# Editing a helical minibinder against a phasin domain-containing protein

The starting design is a 67-residue minibinder whose two helices lie along a helical, largely nonpolar surface of its target, a phasin domain-containing protein from Xanthomonadales.

Target sequence: MFEQYSNPFASMTQNFAATTLKANNLAFQNFERVMGLQLKTFQDTLNATVAFMGEAAEVRDMDGAKAIWPKGVALVKESTETLYSTGQEVLGSTLKTSEAIGQIYKSQFEDAGHSVVKTASKAAKAK

Starting design: PRAFEKFAALFAALFALYLAFQAAVTRSEGGGDEDGGKRIAKKFQKAVKEFLELVDELDEEFQDELD

In the binder's first helix, F7, F11 and L14 cover a strip of the target that includes F52, V76 and L83, while Y18 and Q22 hydrogen-bond to target Q38. The second helix sets F44 against target Y84, pairs D56 with target K77 in a salt bridge, and hydrogen-bonds through D59 to target W69.

All structures and outcomes here are predictions, with no affinity measurements behind them. Each trial edits the binder that is best so far, called the parent.

Trial 1. A8G + Y18F + G37S + L66F is far inferior to the parent by the score. Binder F18 still rests on target L83, but without a hydroxyl it cannot hydrogen-bond to target Q38. The other edits add no contacts, and glycine tends to destabilize a helix, so the lost bond is only one possible cause.

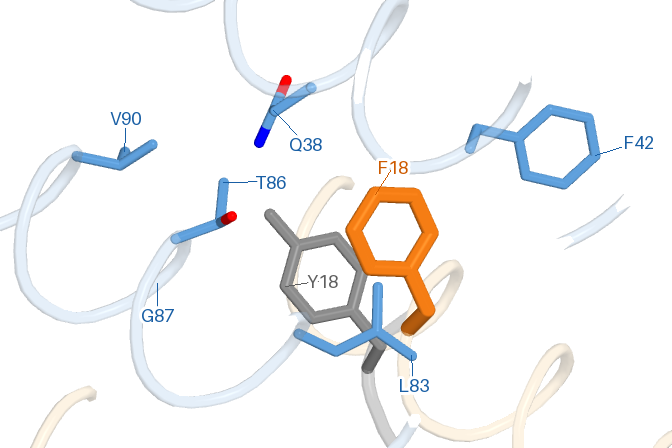
Y18F near target Q38 and L83, with the old side chain in gray, the new one in orange and target residues in blue. These views use one predicted model apiece and draw its polar contacts as dashes; only those that persist from model to model count as bonds in the text.

Trial 2. With A8R + I40L + D59E + L66K, the design is far inferior by the score. No reliable binding geometry emerges. Lengthening binder D59 may disturb its hydrogen bond to target W69, while L66K puts a positive charge beside target K66.

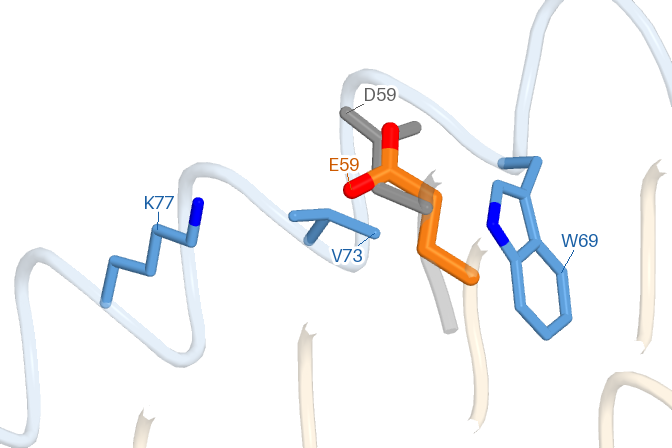
D59E with target W69, V73 and K77.

Trial 3. A3P + F11L + Q45R is superior by the score and becomes the parent. In the first helix, the smaller L11 keeps target T49 and V76 but gives up F52, M53 and L75, and P3 leaves target W69. Binder R45 lies on target Y84, as glutamine did. Farther along the first helix, F15, Y18 and V25 gain packing on target L83, Q38 and L91, respectively. The helix may seat better, though no single edit can be credited.

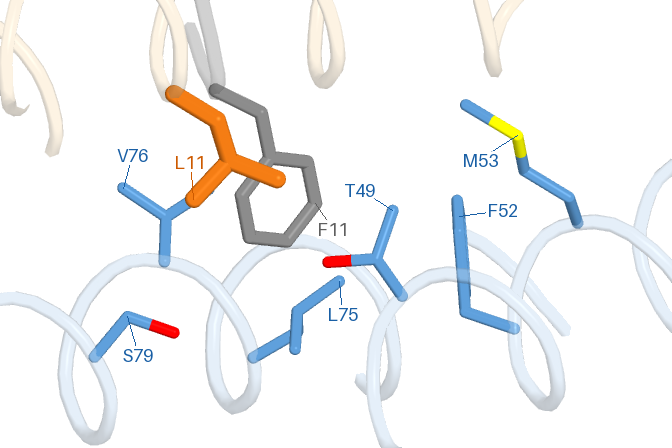
F11L among target T49, F52, M53, L75 and V76.

Trial 4. K6H + F44H + L52E gives a far inferior result by the score. The binder can no longer be placed with confidence. Its F44 had covered target Y84 and G87, and its L52 had packed on target K77 and T80. Polar replacements probably pay a price for being buried there.

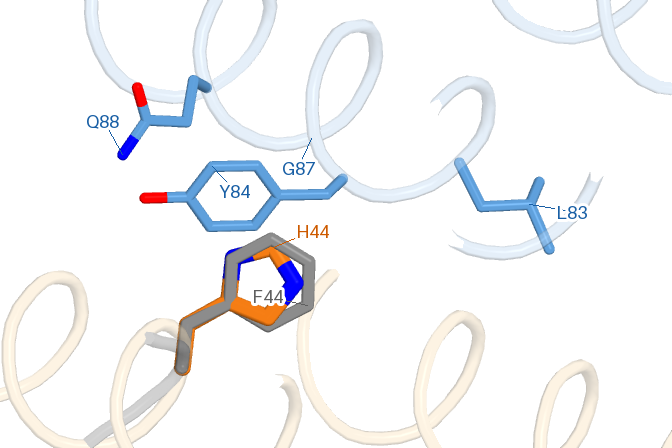
F44H beside target L83, Y84, G87 and Q88.

Trial 5. L14I + F62L + L66E also proves far inferior by the score. Binder I14, branched nearer the backbone, retains target T80 and L83 but misses S79, and binder I40 loses target L91. The edited positions 62 and 66 keep their partners, target W69 and K66. These modest shifts do not readily explain so large a drop.

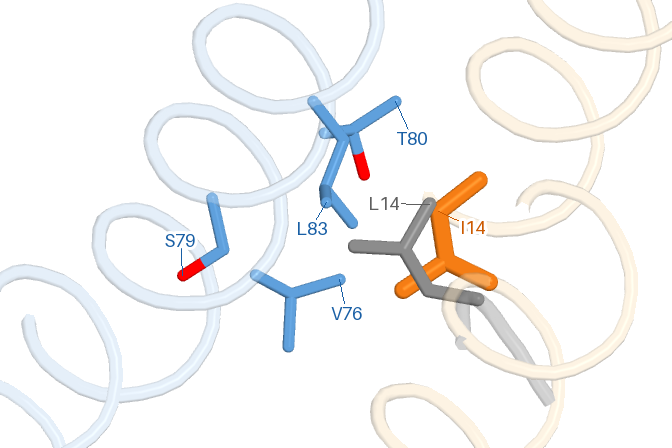
L14I with target V76, S79, T80 and L83.

Trial 6. For L10Q + E29Q + I40T + V55T, the outcome by the score is far inferior. The modelled arrangement becomes uncertain. Binder L10 and V55 had packed on target V76, and I40 on target L91, so three nonpolar contacts are made polar at once. E29Q also removes a charge beside target T94.

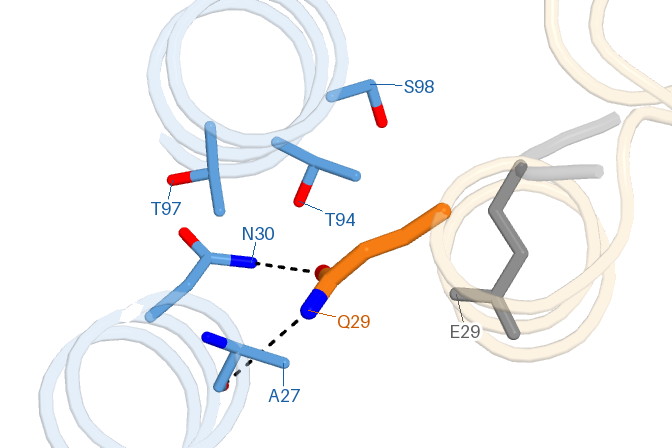
E29Q near target T94, T97 and S98.

Trial 7. F7Y + L11W + Q22T + F62I is about level by the score, so the parent stays. Binder Y7 hydrogen-bonds to the backbone of target G72, W11 reaches target T45, L75, V76 and S79, and I62 keeps target W69. The shorter binder T22, however, loses the hydrogen bond to target Q38. Gains and losses may cancel.

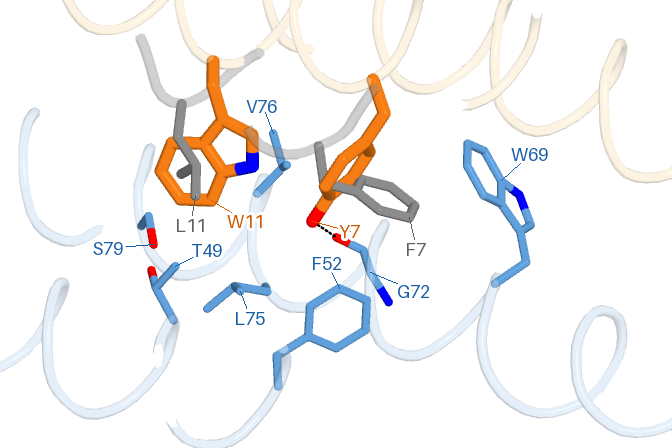
F7Y and L11W with target F52, W69, G72, L75 and V76.

Trial 8. F7T + I40A + F51H is far inferior by the score. No dependable complex is predicted. All three edits reduce nonpolar surface, which had met target F52, W69 and their neighbors at binder position 7, L91 at position 40, and V76 and T80 at position 51. The combined loss may be too much.

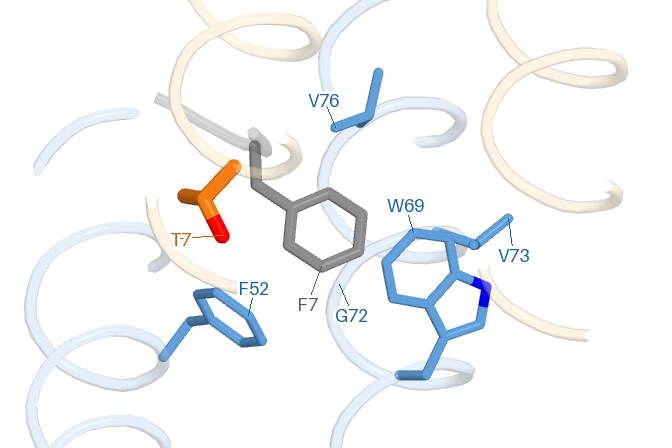
F7T overlaid on the parent's pose, with target F52, W69, G72 and V76.

Trial 9. F7I + G37L + A41E + F44Y leaves the design essentially unchanged by the score and is not kept. Binder I7 holds most of the old ring's contacts, and L37 reaches target L91 and L95. Binder E41 hydrogen-bonds to target Q88, and Y44 to the backbone of target L83 and Y84. Meanwhile binder V25 and I40 lose target L91, so the new contacts seem to displace old ones.

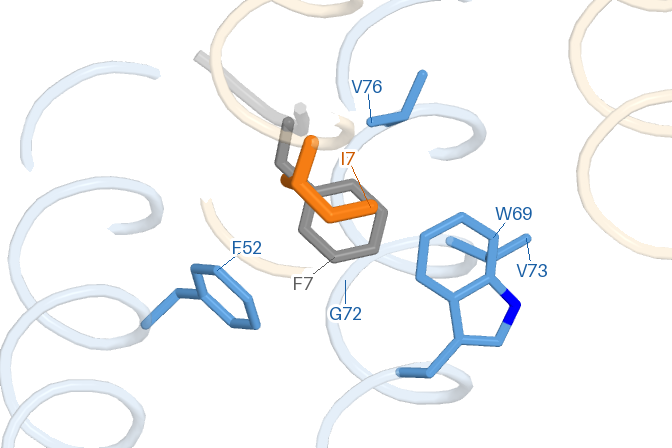
F7I among target F52, W69, G72, V73 and V76.

Trial 10. The variant F7K + L11M + F51S + L66V is far inferior by the score. Its position on the target is unresolved. F7K brings a charge to the nonpolar patch around target F52 and V76, while F51S removes a ring from target V76 and T80. Either could undermine the packing.

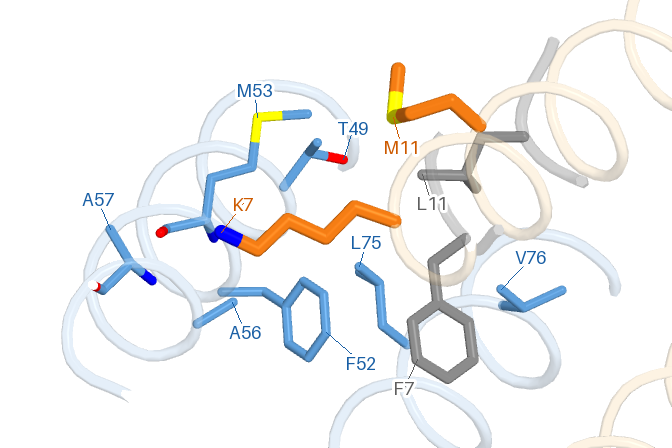
F7K and L11M overlaid on the parent's pose, with target T49, F52, L75 and V76.

Trial 11. A41I + F44L + F62V comes out far inferior by the score. Binder I41 gains target L91, L44 keeps target Y84 and G87, and V62 keeps target W69. Yet the binder's K6, F7 and L11 lose target W69, V73 and V76, respectively. The smaller side chains at 44 and 62 may support the overall fit less well.

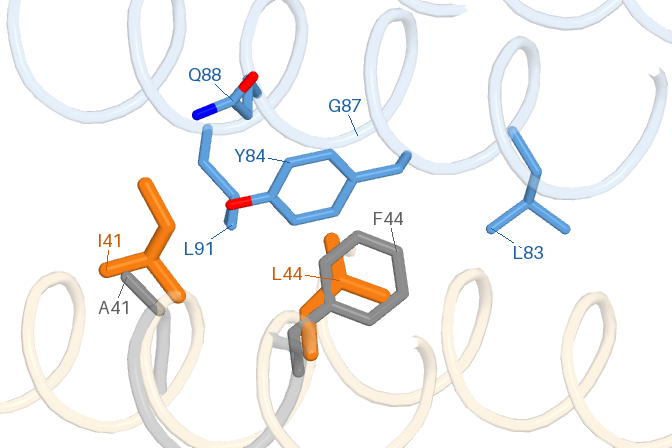
F44L and A41I near target Y84, G87 and L91.

Trial 12. F7I + G37L + K42R + F51H roughly ties by the score, and the parent is retained. Binder I7 preserves all the partners of F7, H51 keeps target T80 but not V76, and R42 makes no lasting contact. Binder L37 reaches target T94 and L95, but V25 and I40 again leave target L91, and binder E34 approaches the like-charged target E99. F51H is tolerated here, so it probably does not explain trial 8 alone.

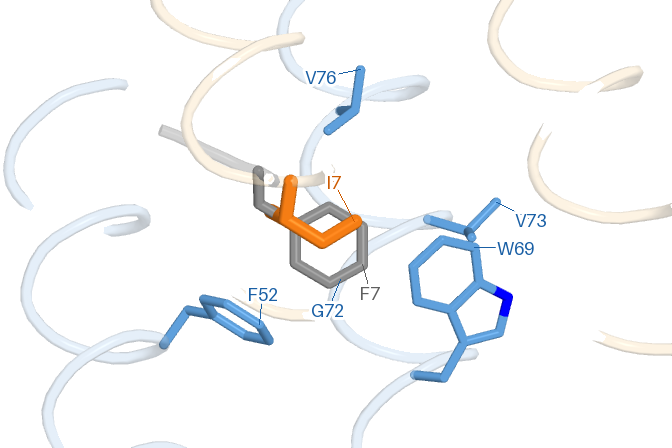
F7I with target F52, W69, G72, V73 and V76.

Trial 13. F7L + Y18L + F44L is, by the score, far inferior. Binder L7 holds only target F52 and G72, while L44 keeps target Y84 and G87. Binder L18 packs on target F42 and L83, and both hydrogen bonds to target Q38, from positions 18 and 22, disappear. Together with trial 1, this suggests a role for the tyrosine hydroxyl.

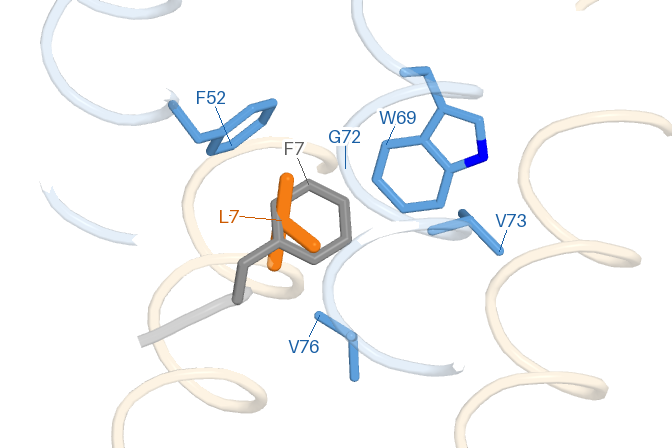
F7L beside target F52, W69, G72 and V76.

Trial 14. K6E + F21L + V25R + L58A yields a far inferior design by the score. The prediction finds no trustworthy placement. Binder F21 had covered target G87, where the absence of a side chain leaves room for a ring, and V25 had packed on target L91 and T94. A leucine and a long, charged arginine may fit poorly there. The other edits alter the surroundings of target W69.

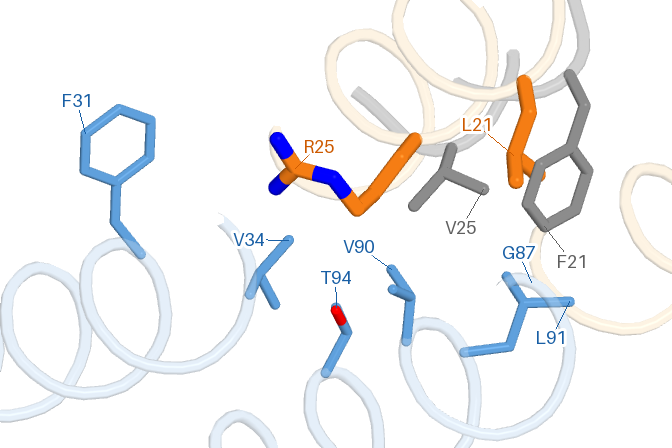
V25R and F21L near target G87, V90, L91 and T94.

Trial 15. F4W + F44H + L58V + D59E is likewise far inferior by the score. The binding mode is again uncertain. Binder F4 and L58 had only grazed the target, whereas F44 packed on target Y84 and D59 bonded to target W69. F44H and D59E have each accompanied such an outcome before, which casts suspicion on both without isolating either.

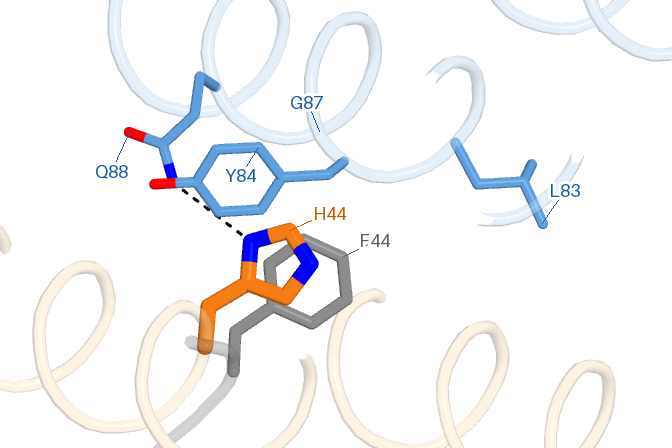
F44H with target L83, Y84, G87 and Q88.

Trial 16. Q22S + V25S + G37Y + L66Y is inferior by the score, though less severely. Binder Y37 spreads over target L91, T94 and L95, and Y66 adds target M62. The two serines are too short to maintain the hydrogen bond to target Q38 and the packing on target L91 and T94. The added rings apparently do not compensate.

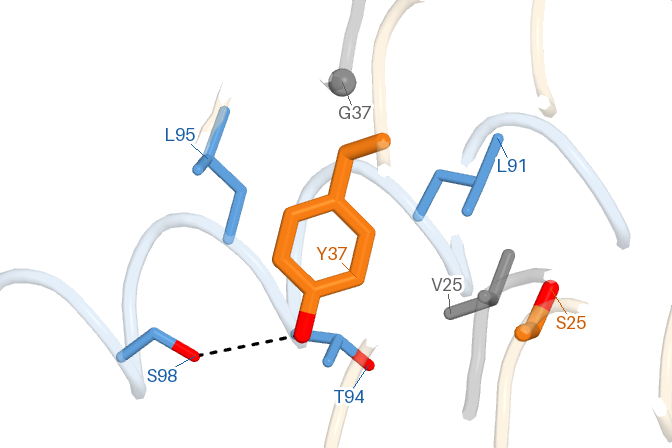
G37Y and V25S with target L91, T94, L95 and S98.

Trial 17. By the score, P1S + F7T + K38R + F62M is superior, making it the new parent. Binder S1 and R38 have no steady partners, and T7 keeps only target F52 and G72. Binder M62 stays on target W69, L11 regains target L75, and L66 adds packing on target A65 and a backbone hydrogen bond to target K66. A small threonine and a flexible methionine may let this end settle closer. F7T also appeared in trial 8, so that result probably depended on its companion edits.

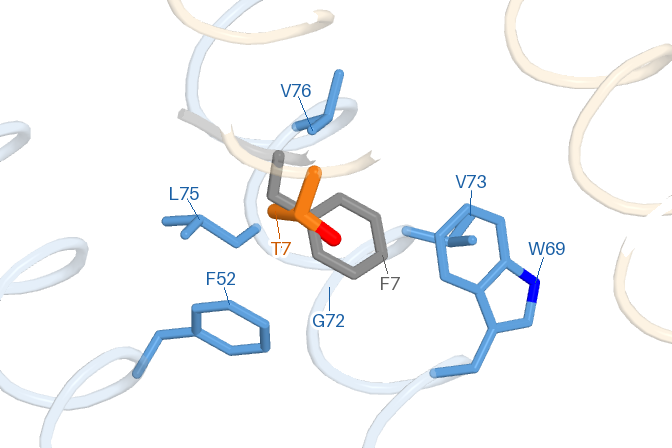
F7T among target F52, W69, G72, L75 and V76.

Trial 18. F4W + F15T + F21H is far inferior to this parent by the score. No convincing interface is modelled. Binder F15 had covered target T45 and L83, and F21 had covered target G87 and L91. Smaller, more polar replacements probably weaken this packing, and tryptophan may crowd target A56.

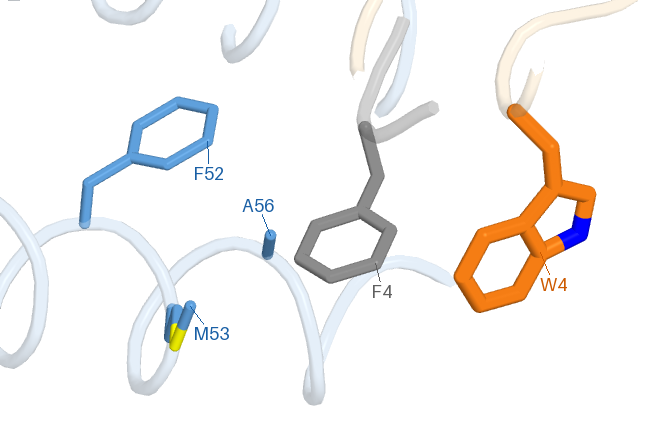
F4W overlaid on the parent's pose, with target F52, M53 and A56.

Trial 19. P3W + F4W + F44Y ends up far inferior by the score. Binder position 3 moves from target W69 to V59 and A65, W4 only brushes target A56, and Y44 hydrogen-bonds to the backbone of target L83. Binder T7 loses target G72, and L11 loses target L75 and V76. Since F44Y was tolerated in trial 9, the bulky tryptophans are the likelier cause.

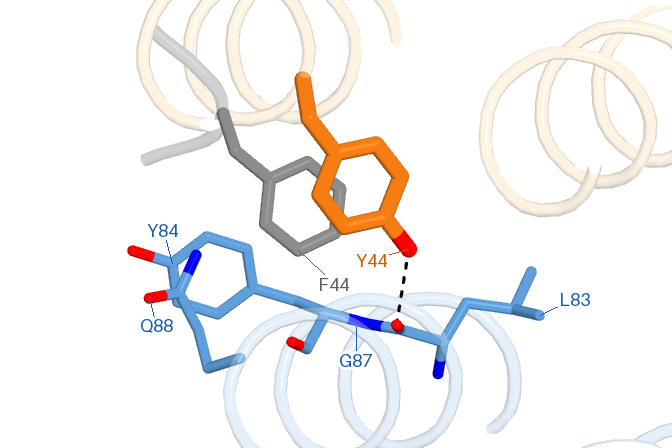
F44Y beside target L83, Y84, G87 and Q88.

The best design is that of trial 17, which carries P1S + A3P + F7T + F11L + K38R + Q45R + F62M. It is far superior to the start by the score, and its interface is predicted with confidence.

Final design: SRPFEKTAALLAALFALYLAFQAAVTRSEGGGDEDGGRRIAKKFRKAVKEFLELVDELDEEMQDELD

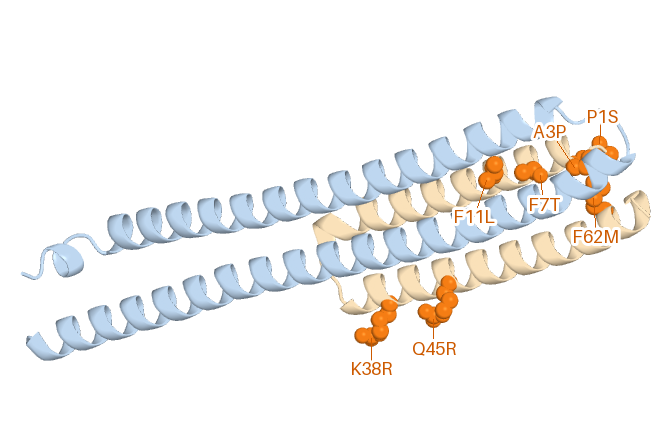
The final complex, with the target in pale blue, the binder in pale orange and side chains that differ from the start as orange spheres.

The predictions favor continuous nonpolar cover along the target's helices, although grouped edits leave each position's contribution uncertain. Binder L10, L11, L14, F15 and F51 cover the strip around target V76 and L83. Binder F21, V25 and I40 gather around target L91, and an aromatic residue at 44, preferably phenylalanine, lies on target Y84 and G87. Near target W69, methionine at 62 and leucine at 66 suit the best design, and position 7 can be as small as threonine.

The favored polar anchors are binder Y18 and Q22 for target Q38, D56 for target K77, and D59 for target W69. The predictions argue against burying charges, making several nonpolar positions polar at once, removing the ring at 21 or the hydroxyl at 18, and placing tryptophan near the start of the first helix. Extra bulk at binder position 37 adds contacts but brings no predicted benefit in the combinations tried.